The target is a DUF433 domain-containing protein from Chloroflexota.

Target sequence: MATSLNIQPLNLPIAPGKNGVVRVSGTRVTLDTVIHAFLRGATAEEIAQQYPTLELPDVYATISYCLQNTDEVNAYLDKRMKHAQAVKAENRKRFDQSGIRERLLARKL

Starting nanobody (VHH), numbered sequentially along the chain: QLQLVESGGGLVQAGGSMRLSCAASLNLNIYTMGWHRQAPGKQRELVAKIGFDLTDYADSVKGRFTISRDNTKNTVYLQMNSLKVEDTAVYYCAAENGLRGETYWGQGTQVTVSS

Here is the predicted structure of the unmutated complex.
């Protein structure tokens, strides 16, 4: 009779959505959110407490994937940042062109 | 492979200001960036560091130096104001991979503060 652990592969709990944004366990929590919290020094336990829709094993699996794929994660986060900057710049243009800024600044409260 | 190149050093009079720049060959999203300095005959010391959104400074430079980063330009800055002769050193840019802990160093730039 074998005495060894029956080792089974783990499912990776991250997947890209239709727009390419990677989320954890089908929740609204992004890979970005988990990794930024980790980079600020949060433990996986603290992250799971802060984002209660995440299960602790999935937080650890997400962090482990990122530790093993540093260059890919760095490139992904760069694309996310550049996209967010492009969206922000376009929204700023629409806000200014609509005159909304002038109307907001003219309010006296 | 991450490479770092410092610039902006030189000669400045005491009380003056200077801005150092550190250009990175890769984006900095996962890196904690820092400035260290080494005066002749002394050990290299941390001056300032900046993580994702947290900064920290050596006591000797608080209120005078400001570290900042522009991840869209892959660049880190050190604004040095109210410079003193004791700030004279070679200043090194450093990047620590926040996921792996590996540290990369630039070549250094000389800052000389004259009285």
């Amino acid at each position: 009779m074998a005495t060894s652990l029956n080792i089974q592969p783990l499912n990776l709990p991250i997947a890209p959505g239709k727009n390419g944004v990677v989320r954890v366990s089908g929740t609204r929590v992004t890979l970005d959110t988990v990794i930024h919290a980790f980079l600020r020094g949060a433990t996986a336990e603290e992250i799971a407490q802060q984002y209660p829709t995440l299960e602790l094993p999935d937080v650890y699996a997400t962090i482990s994937y990122c530790l093993q794929n540093t260059d890919e994660v760095n490139a992904y986060l760069d694309k996310r940042m550049k996209h967010a900057q492009a969206v922000k710049a376009e929204n700023r243009k629409r806000f200014d062109q609509s005159g909304i800024r002038e109307r907001l600044l003219a309010r006296k409260l | 492979q991450l490479q770092l190149v410092e610039s902006g050093g030189g000669l400045v009079q005491a009380g003056g200001s200077m801005r150092l720049s550190c250009a990175a060959s890769l984006n900095l999203n996962i890196y904690t960036m820092g400035w260290h300095r080494q005066a002749p005959g002394k050990q290299r010391e941390l001056v300032a560091k900046i993580g994702f959104d947290l900064t920290d400074y050596a006591d000797s430079v608080k209120g005078r130096f400001t570290i900042s980063r522009d991840n869209t330009k892959n660049t880190v800055y050190l604004q040095m104001n109210s410079l003193k002769v004791e700030d004279t050193a070679v200043y090194y840019c450093a990047a620590e991979n926040g996921l792996r802990g590996e540290t990369y160093w630039g070549q250094g730039t000389q800052v000389t503060v004259s009285s």

All structures and binding effects described here are predicted by computation, not measured.

Round 1 tests D53→L in the binder's CDR2, where the aspartate forms a salt bridge with target R40. The prediction is that the change weakens binding. The variant has no reliable pose, but leucine cannot pair with a positive charge, which probably accounts for the loss. D53 stays.

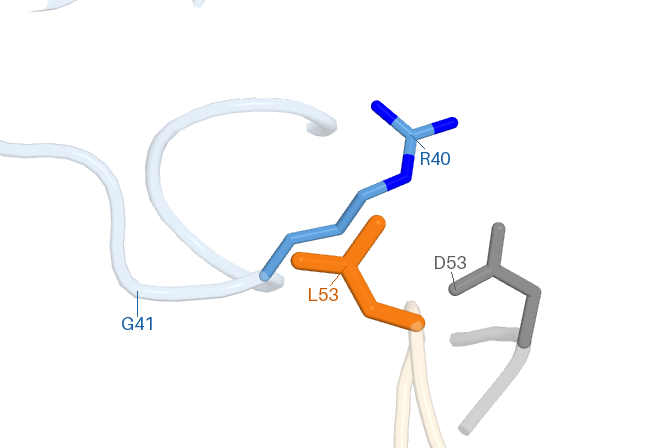
D53→L is laid onto the earlier pose near target R40 and G41, with the old side chain gray, the new one orange and target residues blue. Here and below, any dashes link polar atoms that lie close in one sampled model; only those that persist from model to model count as bonds in the text.

Round 2 makes N29→L in CDR1. The asparagine rests against target L77, and its backbone hydrogen-bonds to target N74. Placed in the starting design, the change shifts predicted binding unfavorably and is dropped. The modelled complex is too uncertain to show why.

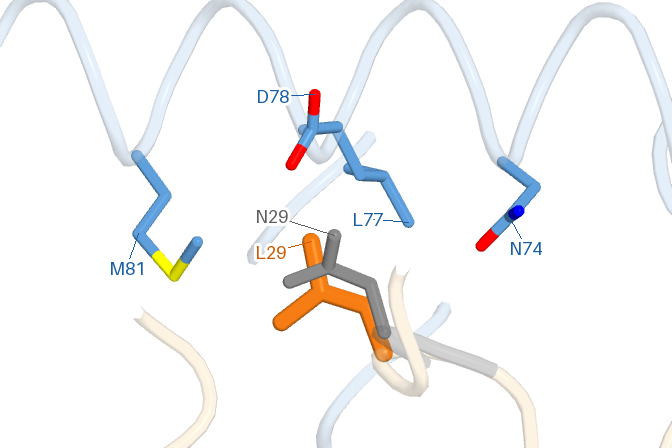
N29→L is shown with target N74, L77, D78 and M81.

Round 3 introduces L99→F in CDR3, where the leucine sits among target F38, L39, C66, L67 and T70. Computed affinity improves greatly over the starting design. Phenylalanine keeps these neighbors and also reaches target I35, suggesting that the larger ring better fills this mostly hydrophobic pocket between helices. The variant becomes the best design so far.

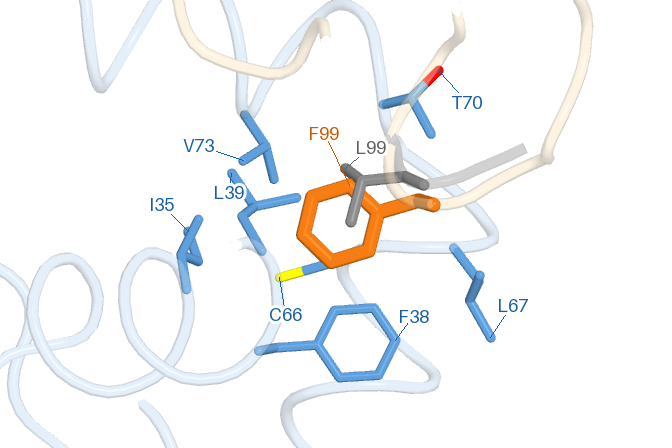
L99→F is shown among target I35, F38, L39, C66, L67 and T70.

Round 4 repeats N29→L with F99 present, again replacing a residue that contacts target N74 and L77. The expectation is that binding stays about the same. Leucine lies against target L77 and D78, while its backbone bond to N74 and the packing of binder N27 on N74 are lost. Gains and losses may cancel, and the F99 anchor may make the change more tolerable than before. N29 is retained.

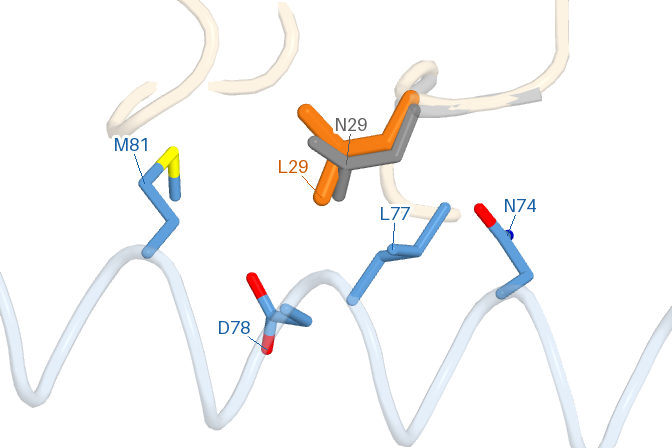
N29→L appears beside target N74, L77, D78 and M81.

Round 5 tries F99→H, exchanging the ring that occupies the pocket around target F38 and L67. In the best design so far, this shifts modelled binding sharply for the worse, and F99 stays. No dependable pose emerges. Histidine is aromatic but smaller and more polar, so it is probably costly to bury there.

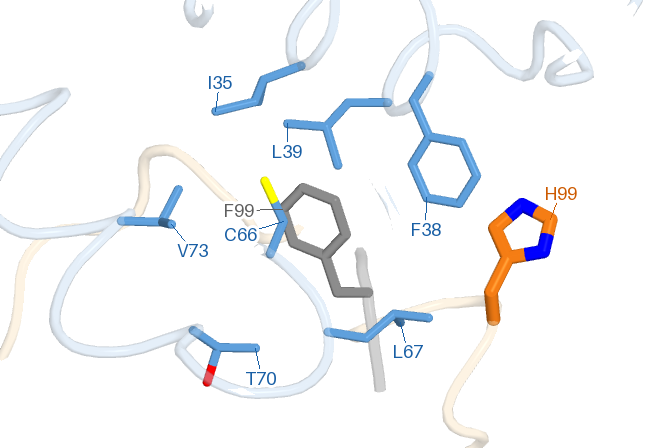
F99→H is laid onto the earlier pose among target I35, F38, L39, C66, L67 and T70.

Round 6 makes D53→E, at a CDR2 residue that now both packs against target R40 and pairs with its charge. Predicted affinity is on par with the best design so far. Glutamate preserves both interactions, so the site appears to accept a longer side chain if it remains acidic. The change is not adopted.

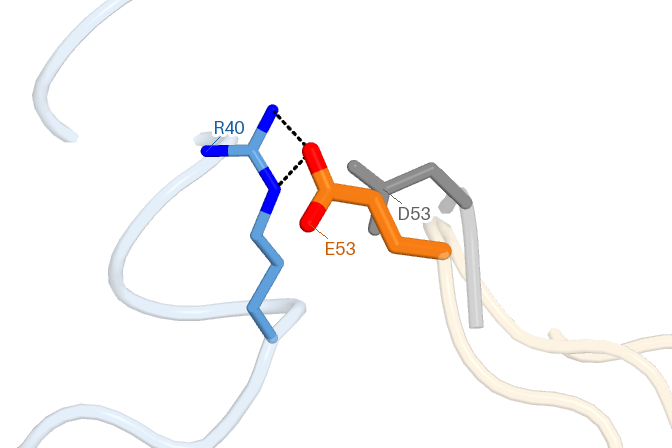
D53→E is shown with target R40.

Round 7 replaces the same partner of target R40 through D53→N. The prediction is that binding weakens greatly, and D53 is kept. The variant cannot be placed with confidence. Asparagine is close to aspartate in shape but neutral, which points to charge as the property that matters.

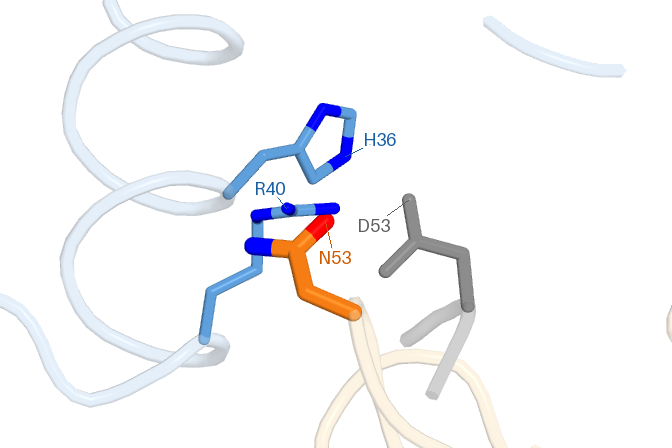
D53→N is laid onto the earlier pose near target H36 and R40.

Round 8 tests N27→V in CDR1. The asparagine lies against target N74 and D78 and hydrogen-bonds to N74 through both its backbone and its side chain. Introducing valine moves computed binding in an unfavorable direction. The packing and backbone bond survive, and binder I30 gains contact with target L39, but the side-chain hydrogen bonds disappear, which is the likely cost. N27 stays.

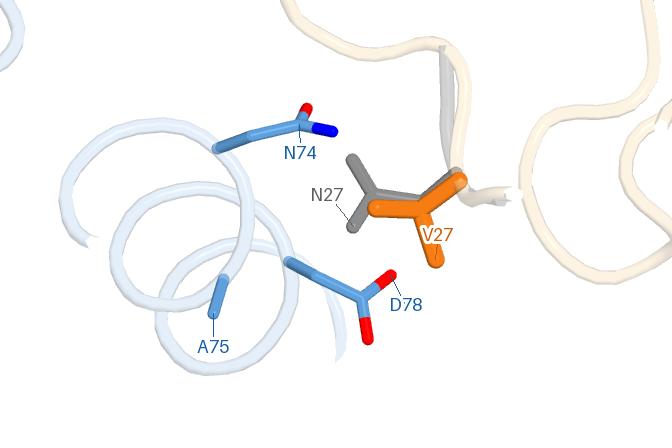
N27→V is shown with target N74, A75 and D78.

Round 9 makes L28→H, at a CDR1 residue that only grazes target N74. Modelled affinity falls far below that of the best design so far, and the change is discarded. There is no trustworthy pose, and so slight a contact does not explain the loss. The leucine may instead support the shape of its own loop.

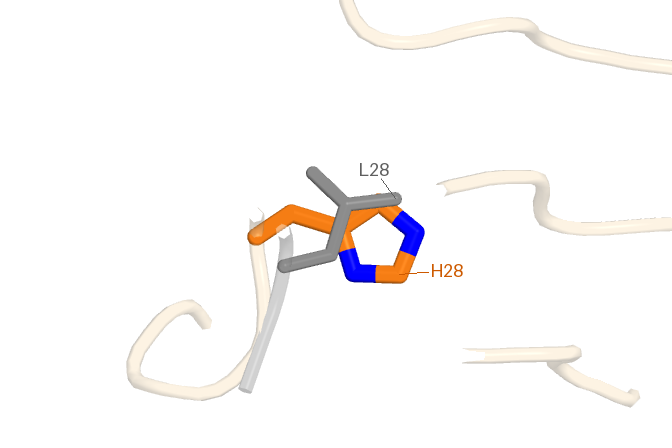
L28→H is shown with no target residue close enough to draw.

Round 10 introduces I30→P in CDR1. The isoleucine rests on target T70 and N74, with a backbone hydrogen bond to N74. Binding is expected to weaken greatly, so I30 remains. The bound arrangement is unresolved, but proline lacks an amide hydrogen and restricts the backbone, so it could disturb both bonding and packing.

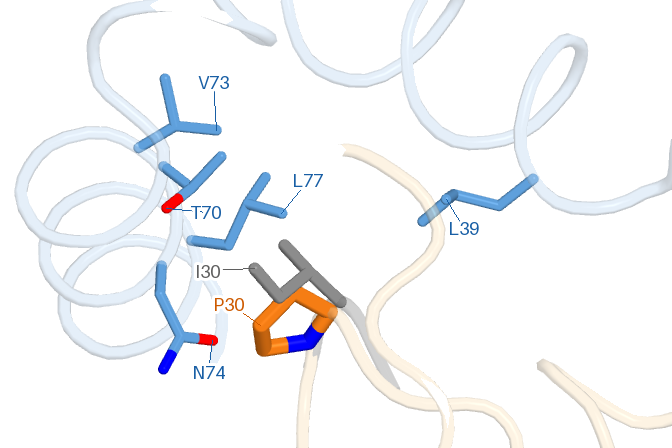
I30→P is laid onto the earlier pose near target L39, T70, V73, N74 and L77.

Round 11 tries G98→M in CDR3, where glycine lightly brushes target F38 and L39. Placed in the best design so far, the change has a strongly unfavorable effect on predicted binding and is rejected. No convincing pose results. A long side chain may crowd the neighboring binder F99, or the loop may need the backbone freedom of glycine.

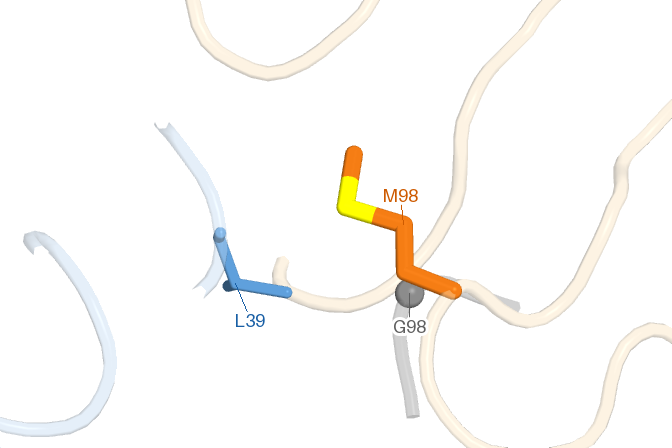
G98→M is shown with target L39.

Round 12 makes N29→Y, at the CDR1 position that contacts target N74 and L77. Computed affinity declines relative to the best design so far. Tyrosine keeps those contacts, packs against target H36 and M81, and hydrogen-bonds to H36. However, binder N27 loses its bond to the backbone of target N74, and binder F52 and T72 lose contact with target R40 and M81, respectively. The bulky ring seems to gain its contacts at the expense of others. N29 stays.

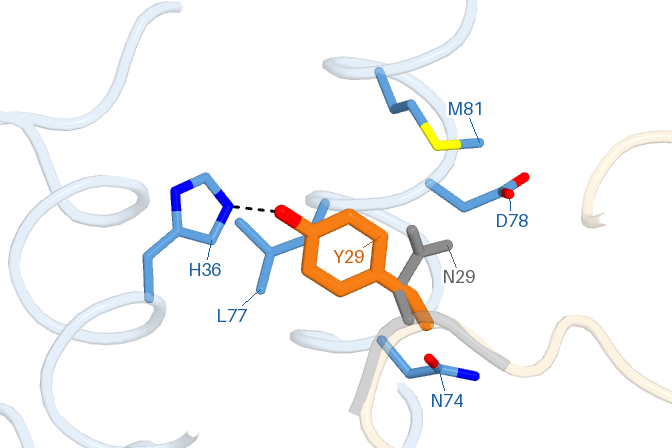
N29→Y is shown with target H36, N74, L77, D78 and M81.

Round 13 tests R100→T in CDR3, where the arginine leans on target T70. The prediction is that the change strengthens binding. Threonine only skims target L67 and T70, so new contacts do not explain the gain. A long, flexible, charged side chain may simply be a burden at the rim of the hydrophobic pocket. T100 joins F99 in the best design so far.

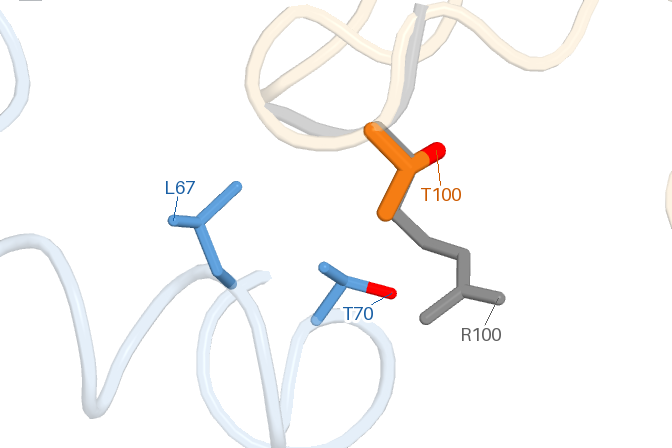
R100→T is shown with target L67 and T70.

Round 14 makes I30→S, replacing the side chain that rests on target T70 and N74. In the best design so far, this shifts modelled binding steeply downward, and I30 is kept. The variant has no well-defined pose. Serine can still form a backbone hydrogen bond, so the loss suggests that the nonpolar bulk of isoleucine matters in itself.

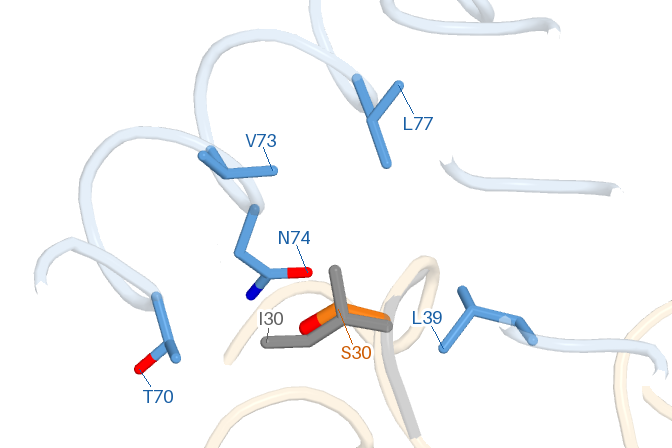
I30→S is laid onto the earlier pose near target L39, T70, V73, N74 and L77.

Round 15 introduces L28→I, at the CDR1 residue in marginal contact with target N74. Predicted affinity drops below that of the best design so far, and L28 stays. Isoleucine touches N74 just as faintly, leaving the contacts uninformative. Together with the histidine result, this suggests that the loop depends on the shape of leucine as well as its hydrophobicity.

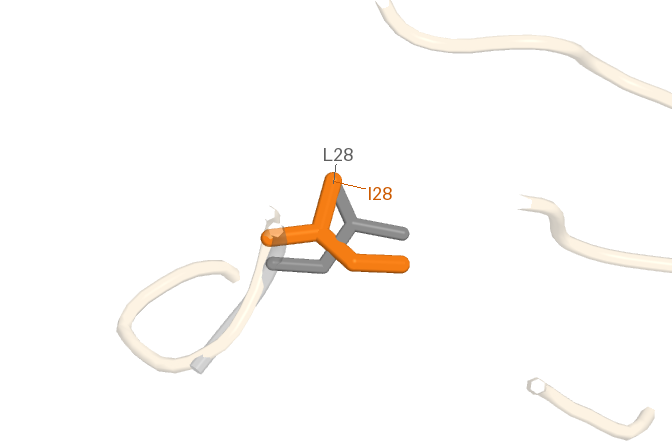
L28→I is shown with no target residue near enough to draw.

Round 16 tries G98→K, at the glycine on the fringe of target F38 and L39. The expectation is that binding becomes much weaker. Lysine packs against both residues, but binder F99 trades target L39 and T70 for I63. Binder I30 also loses its backbone bond to target N74, while binder F52 picks up target L39. As with methionine, an added side chain probably unsettles F99. G98 is retained.

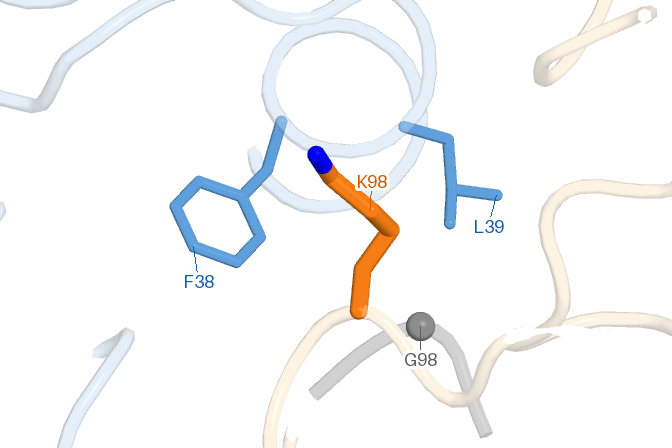
G98→K is shown with target F38 and L39.

Round 17 makes D53→Q at the salt bridge to target R40. Placed in the best design so far, the change shifts computed binding very unfavorably and is dropped. No reliable pose is obtained. Since glutamate is tolerated whereas leucine and both amides are not, the missing negative charge is the likeliest cause.

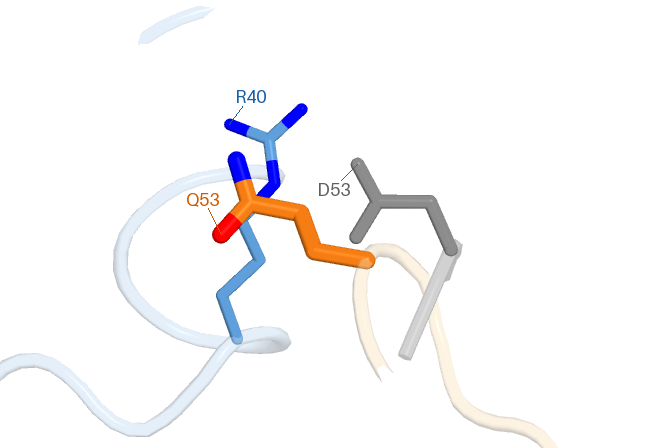
D53→Q is laid onto the earlier pose beside target R40.

Round 18 tests I30→R, at the CDR1 residue seated against target T70 and N74. Modelled affinity declines sharply relative to the best design so far, and I30 remains. The placement of the variant is uncertain. Arginine is probably too long and polar for a site that, judging also from proline and serine, suits a branched nonpolar residue.

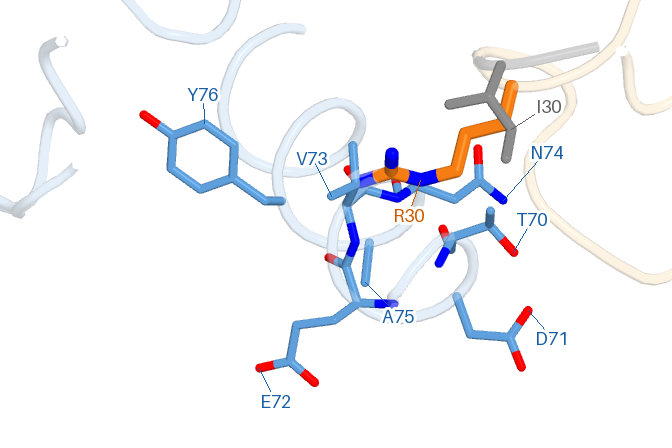
I30→R is laid onto the earlier pose alongside target residues T70 through Y76.

Round 19 introduces T32→V in CDR1, where threonine has no consistent contact with the target. The prediction is that binding strengthens, and the change is kept. The pose shifts, with valine lying against target R107 and L109. Binder I30 gains contact with target L39, and binder K49 packs against target L105 and hydrogen-bonds to its backbone. Replacing a hydroxyl with a methyl group may give the target's C-terminal tail a nonpolar surface to settle on.

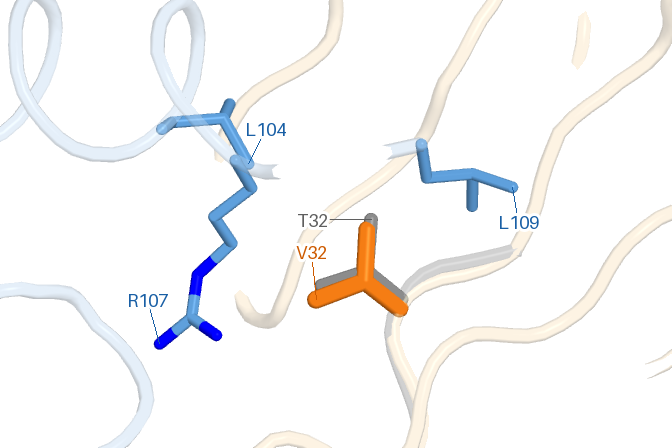
T32→V is shown near target L104, R107 and L109, with the old binder laid onto the new pose.

The best design of the series carries T32→V, L99→F and R100→T. It has a confidently modelled interface and is predicted to bind far better than the starting design.

Final sequence: QLQLVESGGGLVQAGGSMRLSCAASLNLNIYVMGWHRQAPGKQRELVAKIGFDLTDYADSVKGRFTISRDNTKNTVYLQMNSLKVEDTAVYYCAAENGFTGETYWGQGTQVTVSS

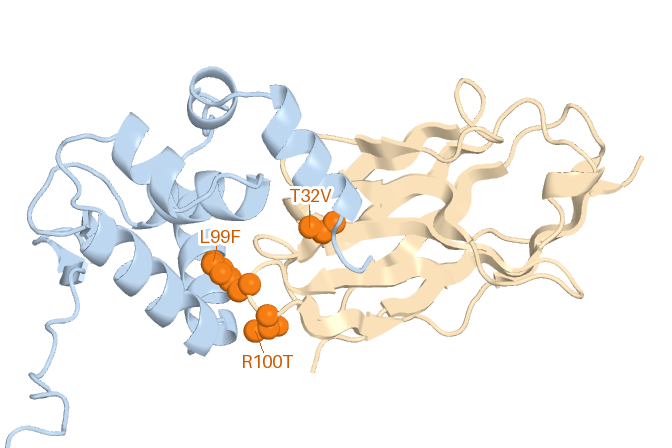
The whole final complex is shown with the target pale blue, the binder pale orange and the side chains that differ from the start as orange spheres.

The predictions favor a binder that places a large hydrophobic side chain, here F99, in the pocket formed by target I35, F38, L39, C66, L67 and T70. Of the flanking residues tried, glycine does best at binder position 98 and threonine at 100. Around target N74, they favor a CDR1 with hydrogen-bonding N27, nonpolar I30 and L28 as a probable loop support, and neither alternative improves on N29. Binder position 53 calls for aspartate or glutamate to pair with target R40.

Toward the target's C-terminus, the predictions favor a small nonpolar residue, valine, at binder position 32. The final model also has salt bridges from binder D56 to target R101 and from binder E96 to target R107, although no round tests them. The changes to avoid are a neutral residue at binder position 53, a polar ring at 99, a long side chain at 98, a bulky ring at 29, proline or polar residues at 30, and loss of either the N27 amide or L28. Extra contacts at one position are not favored when they displace established ones elsewhere.